# Side-chain swaps in a minibinder against holo-[acyl-carrier-protein] synthase

The starting design is a 69-residue minibinder that lays two helices against holo-[acyl-carrier-protein] synthase from Actinomycetes. All structures and binding outcomes here are computed rather than measured.

Target sequence: MDGRVGIDLVPFGRVRQLTAGGDGAALRRMLSEAEIALCRPESGWDIAGVAGRLAAKEAVFKTLRVPGQVLPWLGIEILKDGGGWPVVRLTGRAAQLARDAGIEQVDVSITHDEPFAVAVAFGVGTPVRHAARPPRA

Starting design: PTREEIDAIIWFIDGHARRFGGRISKDALYEIAGIHLPRREAEAIVSEFLRRNPGPINVEALKEYLRQQ

Predicted complex (target, then binder):
């Protein structure tokens, strides 16, 4: 059994730029409804919570080591368990990419301190080391 | 397109290029733009950039073009 690590850092200032328009239309294309509920409990955006999730999604995607693929933001959800710990849920294309990469389980840890959030992801399974070449046209 | 939409597209482009050696394919660019803009608008903006800048995509030139939209 092998493990792969991913890490990413997201500045709070970049998150504030995405929320400057008010309703956060861009963030709604990056965060699922469940994630938005965790990041917008009463008023405004939880900037640190958003930054942490965006960093976590990037970190998770890096564990898949897929060449050239656009990150499927909505398919990599960072939710909470009953104890308040972050949990990763993969759906749709993200789940398919993980299966193709041989990644069976992914975990994350997130921390933040002005002006950044940082996330580390740990993917485990039997990773595929290379892809077959396509035939020449 | 709104400022917020443009900023989001630039964020996606930056993240993608960082992951893949400073490169972005035409297909990835159309896909990223289509996440944030209506199809016709995304196609118009991307196809005009590609017409003006043939060859491999220069990410810094692309970002500057997008900021002017």
């Amino acid at each position: 059994m092998d493990g792969r690590v991913g890490i990413d850092l997201v500045p709070f200032g970049r998150v504030r730029q995405l929320t400057a328009g008010g309703d956060g239309a861009a963030l709604r294309r990056m965060l699922s409804e469940a994630e938005i509920a965790l990041c917008r409990p009463e008023s405004g955006w939880d900037i640190a919570g958003v930054a942490g999730r965006l960093a976590a999604k990037e970190a998770v995607f890096k564990t898949l080591r897929v060449p050239g693929q656009v990150l499927p933001w909505l398919g990599i959800e960072i939710l909470k368990d009953g104890g308040g710990w972050p949990v990763v849920r993969l759906t749709g294309r993200a789940a398919q990419l993980a299966r193709d990469a041989g990644i069976e389980q992914v975990d994350v840890s997130i921390t933040h301190d002005e002006p950044f959030a940082v996330a580390v992801a740990f993917g485990v399974g039997t990773p595929v080391r290379h892809a077959a070449r396509p035939p020449r046209a | 397109p709104t400022r917020e939409e443009i900023d989001a597209i630039i964020w996606f482009i930056d993240g993608h290029a960082r992951r893949f050696g400073g490169r972005i394919s035409k297909d990835a660019l159309y896909e990223i733009a289509g996440i944030h803009l209506p199809r016709r608008e995304a196609e118009a903006i991307v196809s005009e950039f590609l017409r003006r800048n043939p060859g491999p995509i220069n990410v810094e030139a692309l970002k500057e073009y997008l900021r002017q939209q």

The binder's first helix makes most of the contact. Its Trp11 and Phe12 rest on a largely hydrophobic surface, and its Arg19 pairs with target Glu58. Phe20, just past that helix, and Glu31 and Ile32, in the second helix, meet the target loop running from Val66 to Val70.

Each variant is made from the running best, initially the starting design, and compared with it. Swapped residues always belong to the binder.

## Arg19Gly + Ile35His + His36Arg

Arg19 forms a salt bridge with target Glu58 and leans on target Phe61. In the second helix, Ile35 makes a backbone hydrogen bond to target Arg29, which His36 only grazes. Predicted binding under these swaps is severely impaired, and the variant has no reliable placement on the target. Losing the salt bridge and putting flexible glycine in a helix are plausible causes, though the three effects cannot be separated.

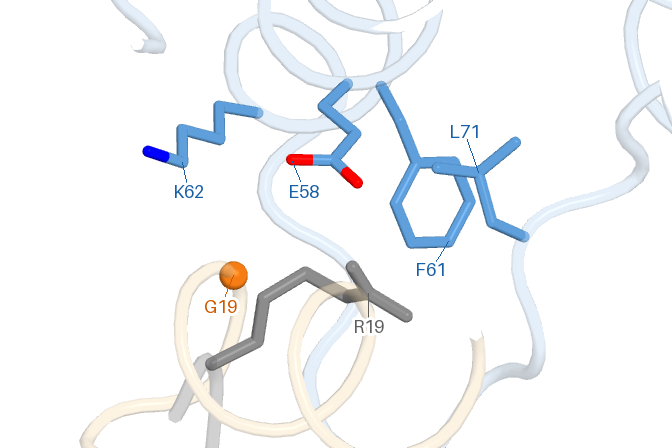
Arg19Gly beside target Glu58, Phe61, Lys62 and Leu71, with the old side chain gray, the new one orange and target residues blue. Throughout, dashed lines are the polar contacts of just the one model drawn; some don't hold up in repeat predictions, and the text doesn't count them.

## Glu4Gln + Arg19Ile + Ile32Pro

Glu4, early in the first helix, touches target Gly24 and hydrogen-bonds to the backbone of target Ala25. Arg19 pairs with target Glu58, and Ile32 rests on target Val70. The binder ends up with far worse predicted binding and no dependable pose. Proline may distort the second helix, compounding the loss of arginine's charge.

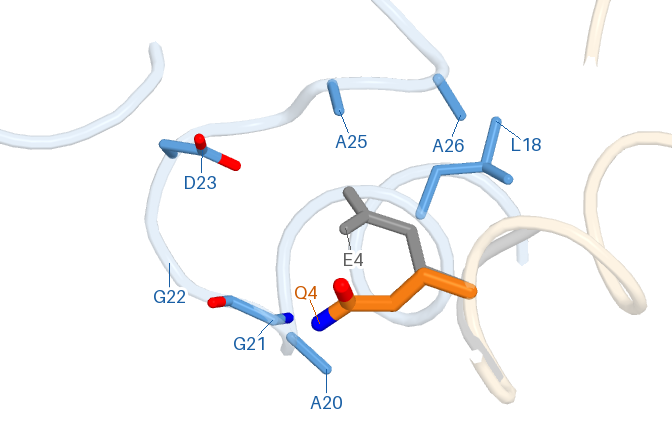
Glu4Gln near target Leu18, Asp23 and Ala25, with the variant laid onto the earlier pose.

## Glu4Leu + Phe12Tyr + Glu31Tyr

Glu4 lies close to the like-charged target Asp23, Phe12 contacts target Met30 and Trp73, and Glu31 touches target Val70 while pairing with target Arg93. In silico, affinity declines steeply relative to the running best. No convincing complex emerges. Any relief of repulsion may be outweighed by the lost salt bridge or by a hydroxyl in a hydrophobic site.

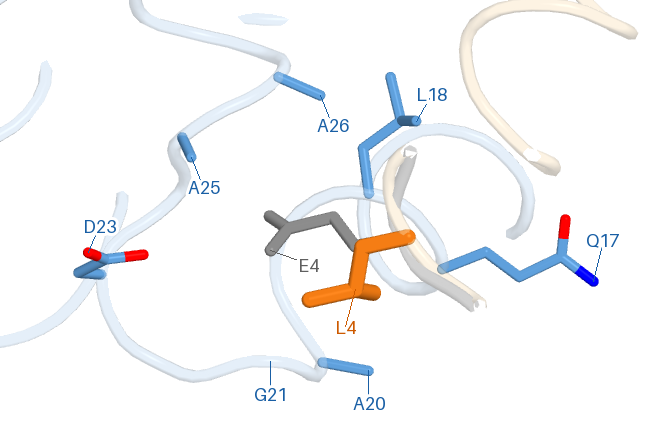
Glu4Leu near target Leu18, Asp23 and Ala25, with the variant superimposed on the earlier pose.

## Gly15Gln

Gly15, in the first helix, just brushes target Glu58. The variant is predicted to bind about equally well and is not carried forward. Glutamine hydrogen-bonds to target Arg14 and Glu58, and binder Trp11 gains a bond to that arginine's backbone. However, Trp11 leaves target Val10 and binder His16 leaves target Gly68, so gains and losses may cancel.

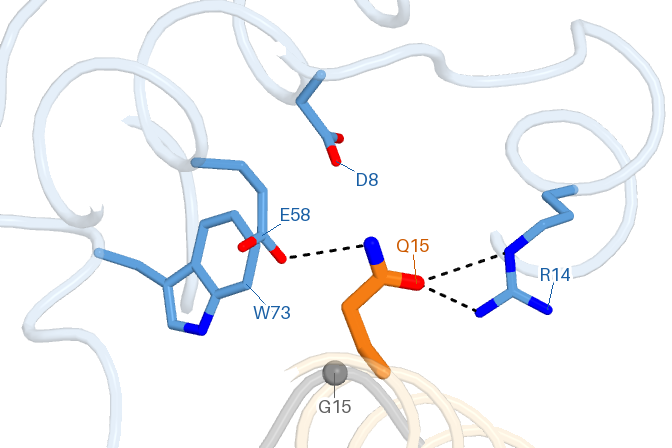
Gly15Gln among target Asp8, Arg14, Glu58 and Trp73.

## Ala8Gln

Ala8, also in the first helix, lightly touches target Leu18 and Ala26. It seems from the modelling that this variant binds less strongly than the running best. Its placement is uncertain, but a long polar side chain probably fits poorly against these nonpolar neighbours.

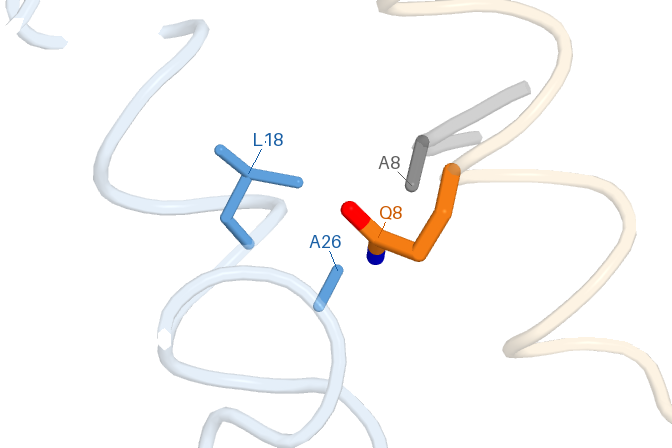
Ala8Gln beside target Leu18 and Ala26.

## Gly15Tyr

This swap puts an aromatic ring where glycine scarcely reaches target Glu58. Computed binding is greatly impaired, and no trustworthy pose remains. Since glutamine is tolerated here, the likely problem is tyrosine's rigid bulk, which cannot bend away from a nearby surface.

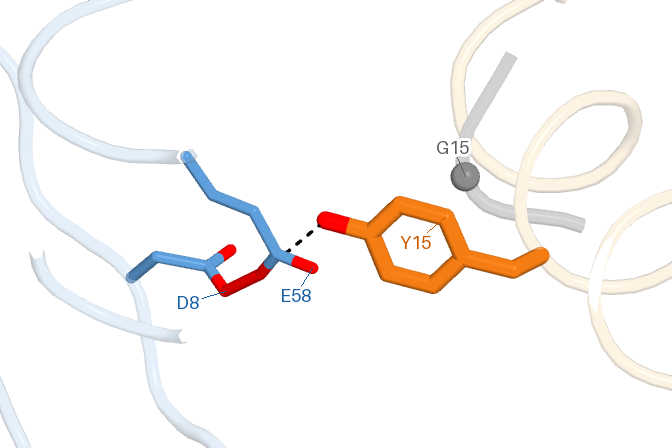
Gly15Tyr beside target Asp8 and Glu58.

## His16Phe

His16, late in the first helix, lies against target Gly68. With phenylalanine there, the binder ends up binding far worse in the prediction. The complex is too uncertain to show why, though the target's loop backbone may prefer a smaller, polar ring beside it.

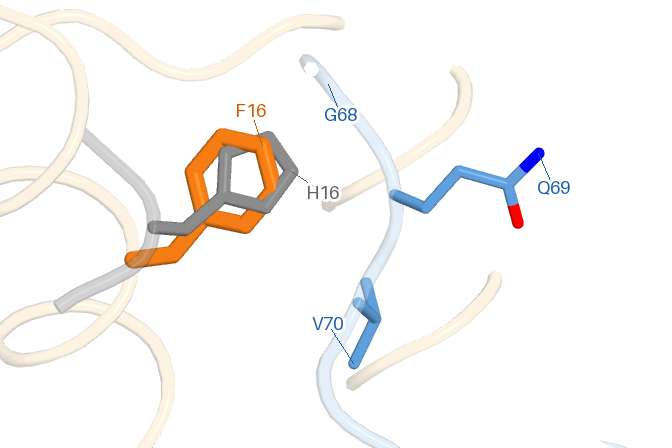
His16Phe next to target Gly68, Gln69 and Val70.

## Trp11Phe

Trp11, midway along the first helix, contacts target Val10, Arg14, Leu18 and Leu54. In silico, affinity improves greatly, and this variant becomes the running best.

Phenylalanine keeps target Val10, Arg14 and Leu54, gives up Leu18, and reaches Met30 and Trp73. Elsewhere, binder Glu4 gains contact with target Gly21, and binder Arg18 forms a salt bridge with target Asp8. The smaller ring probably seats better in the hydrophobic pocket, letting the rest of the helix settle.

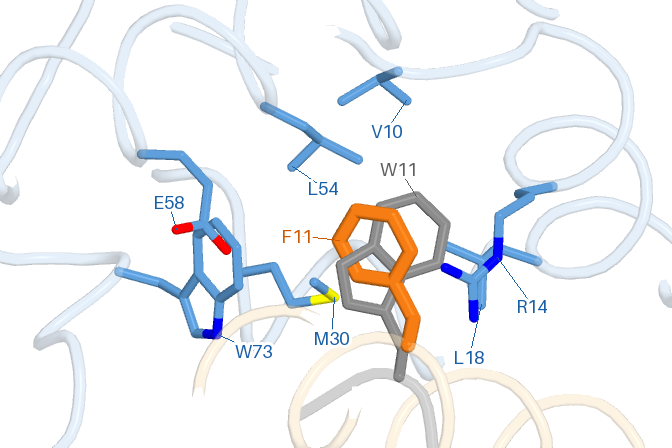
Trp11Phe among target Val10, Arg14, Leu18, Met30, Leu54 and Trp73.

## Arg3Lys + Asp7Phe + Ile35Phe

In the first helix, Arg3 has no steady partner and Asp7 touches target Gln17. Ile35 now only grazes target Arg29 and Val70. The variant is expected to bind much worse.

Lys3 stays free, Phe7 keeps target Gln17, and Phe35 lies against target Arg29 with a backbone hydrogen bond. Binder Phe11 gains target Leu18, binder Phe12 trades target Val70 and Leu71 for Met30, and binder His36 loses that methionine. The ring at position 35 may disturb its neighbours' packing, but it is not tested alone.

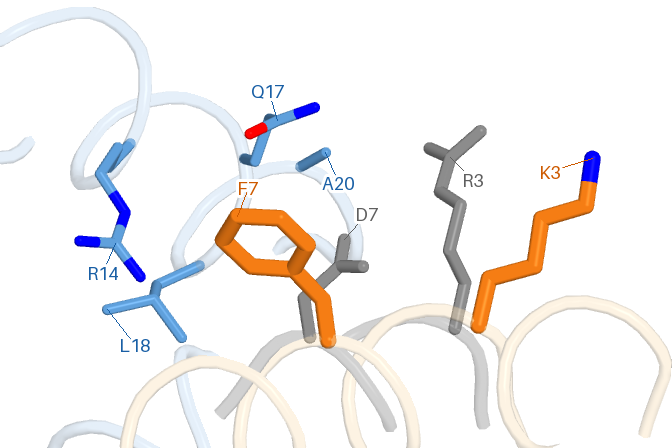
Asp7Phe and Arg3Lys with target Arg14, Gln17, Leu18 and Ala20.

## Phe11Gln

Phe11 occupies the pocket lined by target Val10, Arg14, Met30, Leu54 and Trp73. The modelled variant seems to bind far less strongly than the running best. Glutamine touches only target Leu18, and the binder shifts, with its Glu4 leaving target Gly21 and its Phe12 moving from target Val70 to Arg29 and Met30. This suggests that a hydrophobic ring at position 11 anchors the whole pose.

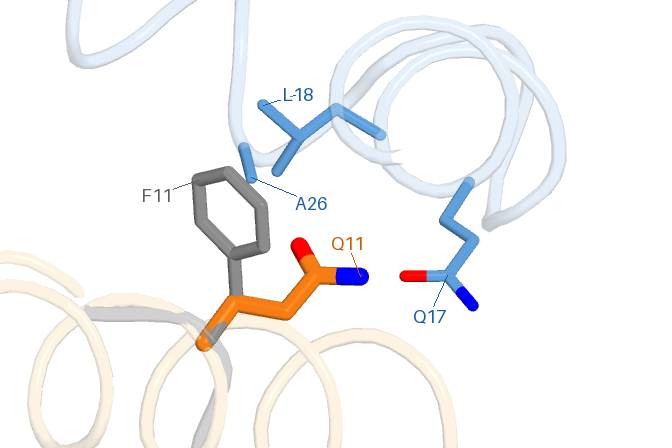
Phe11Gln near target Gln17, Leu18 and Ala26, with the old binder laid onto the new pose.

## Phe20Asn

Phe20, in the loop after the first helix, covers target Val66, Pro67 and Gly68. Predicted binding under this swap is improved, and Asn20 joins Phe11 in the running best. Asparagine hydrogen-bonds to the backbone of target Gly68, while binder Glu4 gains contact with target Leu18. Glycine leaves its backbone accessible, so a small polar partner plausibly suits this loop better than a ring does.

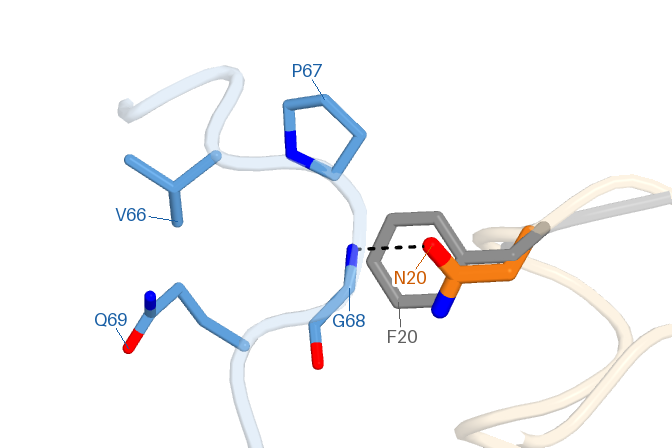
Phe20Asn beside target Val66, Pro67, Gly68 and Gln69.

## Arg18Lys

Arg18, near the end of the first helix, pairs with target Asp8. With lysine, the binder ends up with about the same predicted binding as before, and arginine stays. Lysine makes the same salt bridge, suggesting that either positive side chain serves.

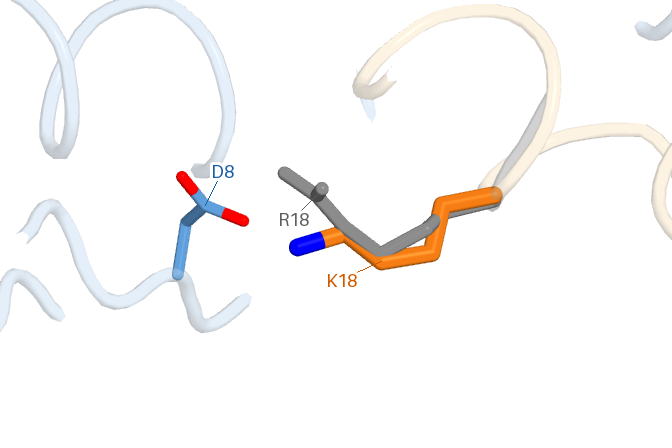
Arg18Lys opposite target Asp8.

## Asp7Phe + Phe12Met + His36Val

Asp7 touches target Gln17, Phe12 now rests on target Val70, Leu71 and Trp73, and His36 contacts target Arg29 and Met30. In silico, affinity improves over the running best, and all three swaps are carried forward.

Phe7 still meets target Gln17, Met12 fits against target Met30 and Trp73, and Val36 hardly reaches target Arg29. Flexible methionine may follow this hydrophobic surface better than a ring, though the gain can be assigned only to the combination.

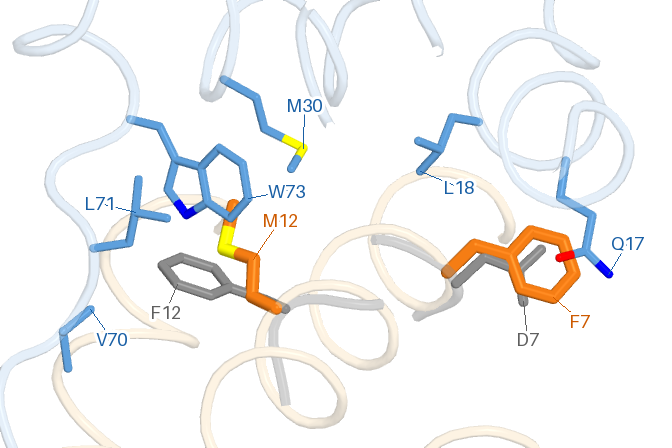
Phe12Met and Asp7Phe with target Gln17, Met30, Val70, Leu71 and Trp73.

## Phe7Ser

The newly placed Phe7 lies against target Gln17. The serine variant is predicted to bind about equally well, and the running best keeps Phe7. Serine touches the same glutamine, so the ring probably contributes little.

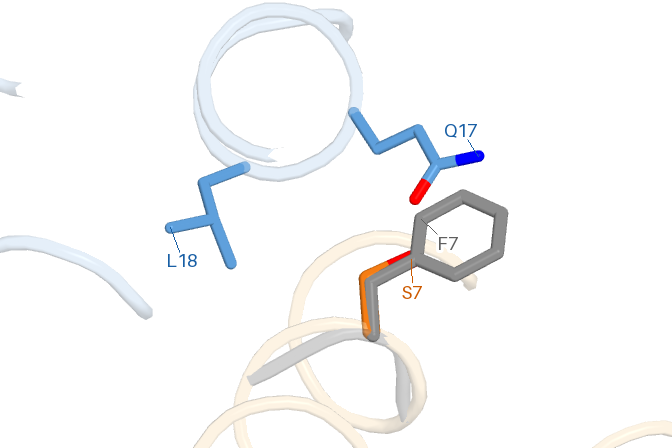
Phe7Ser beside target Gln17 and Leu18.

## Glu4Lys + Phe11His + Val36Thr

Glu4 contacts target Leu18, Ala20 and Gly21, hydrogen-bonding to the glycine's backbone. Phe11 fills its pocket, and Val36 skims target Arg29. It seems from the prediction that this variant binds less strongly than the running best.

Lys4 bonds to the backbone of target Ala20 instead, Thr36 meets target Ala26 and Arg29, and binder Ile35 also engages that arginine. His11 retains only target Val10. A poorly filled pocket is the likeliest cost, consistent with Phe11Gln, although the other swaps may contribute.

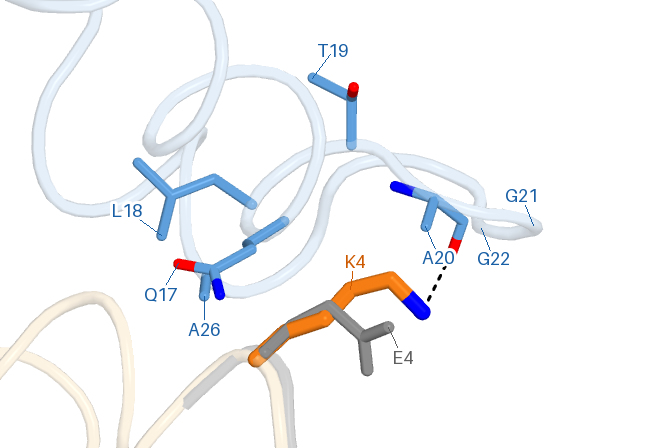
Glu4Lys near target Leu18, Ala20 and Gly21.

## Asp14Trp + Arg19Leu + Ile32Phe

From the first helix, Asp14 and Arg19 form salt bridges with target Arg14 and Glu58, respectively. Arg19 also runs along target Phe61, Lys62 and Leu71, and Ile32 touches target Val70. Modelled binding under these swaps is sharply impaired.

Trp14 lies on target Arg14, Leu19 on target Phe61 and Lys62, and Phe32 on target Val70, which binder His16 no longer reaches. Both salt bridges are gone, and nonpolar contact apparently cannot replace them.

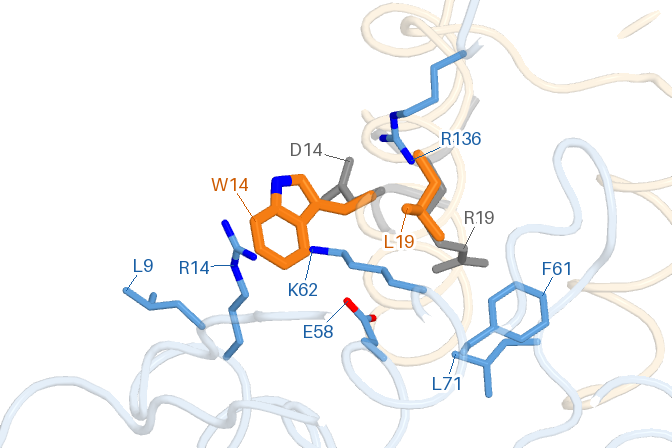
Arg19Leu and Asp14Trp with target Arg14, Glu58, Phe61, Lys62 and Leu71.

## Met12Trp

Met12 sits against target Met30 and Trp73. With tryptophan, the binder ends up with worse predicted binding. The ring keeps both partners and adds target Val70, while binder Ile35 gains a backbone hydrogen bond to target Arg29. These contacts do not explain the decline, although the ring may be too bulky to sit comfortably.

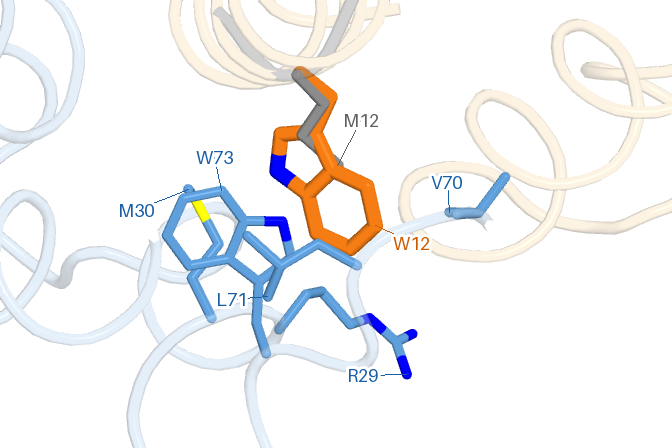
Met12Trp among target Arg29, Met30, Val70 and Trp73.

## Phe7Gln + Met12His + Ile35Glu

Phe7 touches target Gln17, Met12 contacts target Met30 and Trp73, and Ile35 brushes target Arg29, Val70, Leu71 and Trp73. In silico, affinity declines relative to the running best.

Gln7 keeps its partner, and Glu35 makes a backbone hydrogen bond to target Arg29. His12 touches and hydrogen-bonds to target Trp73 but loses target Met30. Because position 7 tolerates polar serine, the added polarity at 12 or 35 is the more likely cause.

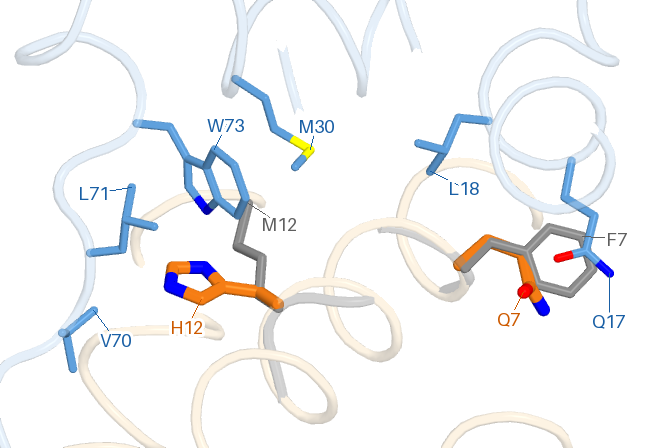
Met12His and Phe7Gln with target Gln17, Met30 and Trp73.

## Glu4Leu + Met12Trp + Arg18Tyr

Glu4 bonds to the backbone of target Gly21, Met12 meets target Met30 and Trp73, and Arg18 pairs with target Asp8 near the like-charged target Arg14. The variant is expected to bind far worse.

Leu4 touches only target Ala20, Trp12 again adds target Val70, and Tyr18 exchanges the salt bridge for contact with target Lys62. The lost polar interactions probably add to the penalty seen with Met12Trp alone.

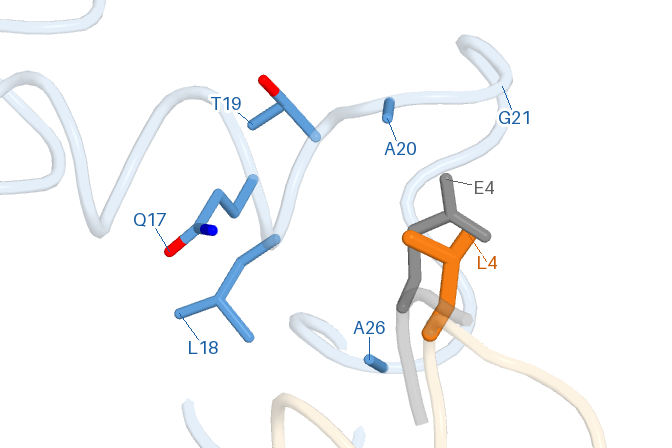
Glu4Leu near target Leu18, Ala20 and Gly21.

## The final design and what the target wants

The overall best carries Asp7Phe + Trp11Phe + Phe12Met + Phe20Asn + His36Val. It is predicted to bind far better than the start, with a confidently modelled interface.

Final design: PTREEIFAIIFMIDGHARRNGGRISKDALYEIAGIVLPRREAEAIVSEFLRRNPGPINVEALKEYLRQQ

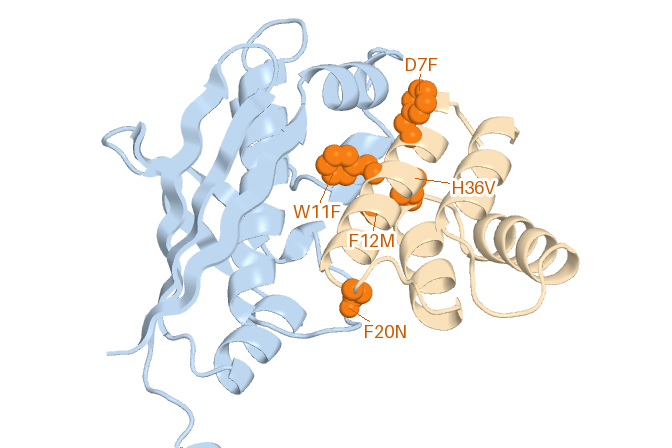
The final complex, with the target pale blue, the binder pale orange and side chains that differ from the start as orange spheres.

The predictions favor a helix with a moderately sized hydrophobic centre. The clearest preference is phenylalanine at binder position 11, in the pocket formed by target Val10, Arg14, Met30, Leu54 and Trp73. Tryptophan appears too large there and glutamine too polar. At position 12, methionine is favored over tryptophan.

Around that centre, the favored design matches the target's charges: binder Asp14 faces target Arg14, arginine or lysine at 18 faces target Asp8, and binder Arg19 faces target Glu58. The evidence for positions 14 and 19 comes only from combined swaps. Binder Glu4 and Asn20 hydrogen-bond to the target's loop backbones, while binder His16, Glu31 and Ile32 gather around target Val70. Position 7 accepts either a ring or a small polar residue.

The predictions argue against polar residues in the hydrophobic centre, glutamine in place of the small Ala8, tyrosine at 15, phenylalanine at 16, and trading salt bridges for nonpolar bulk. On this surface, they favor matching size and polarity over simply adding contacts.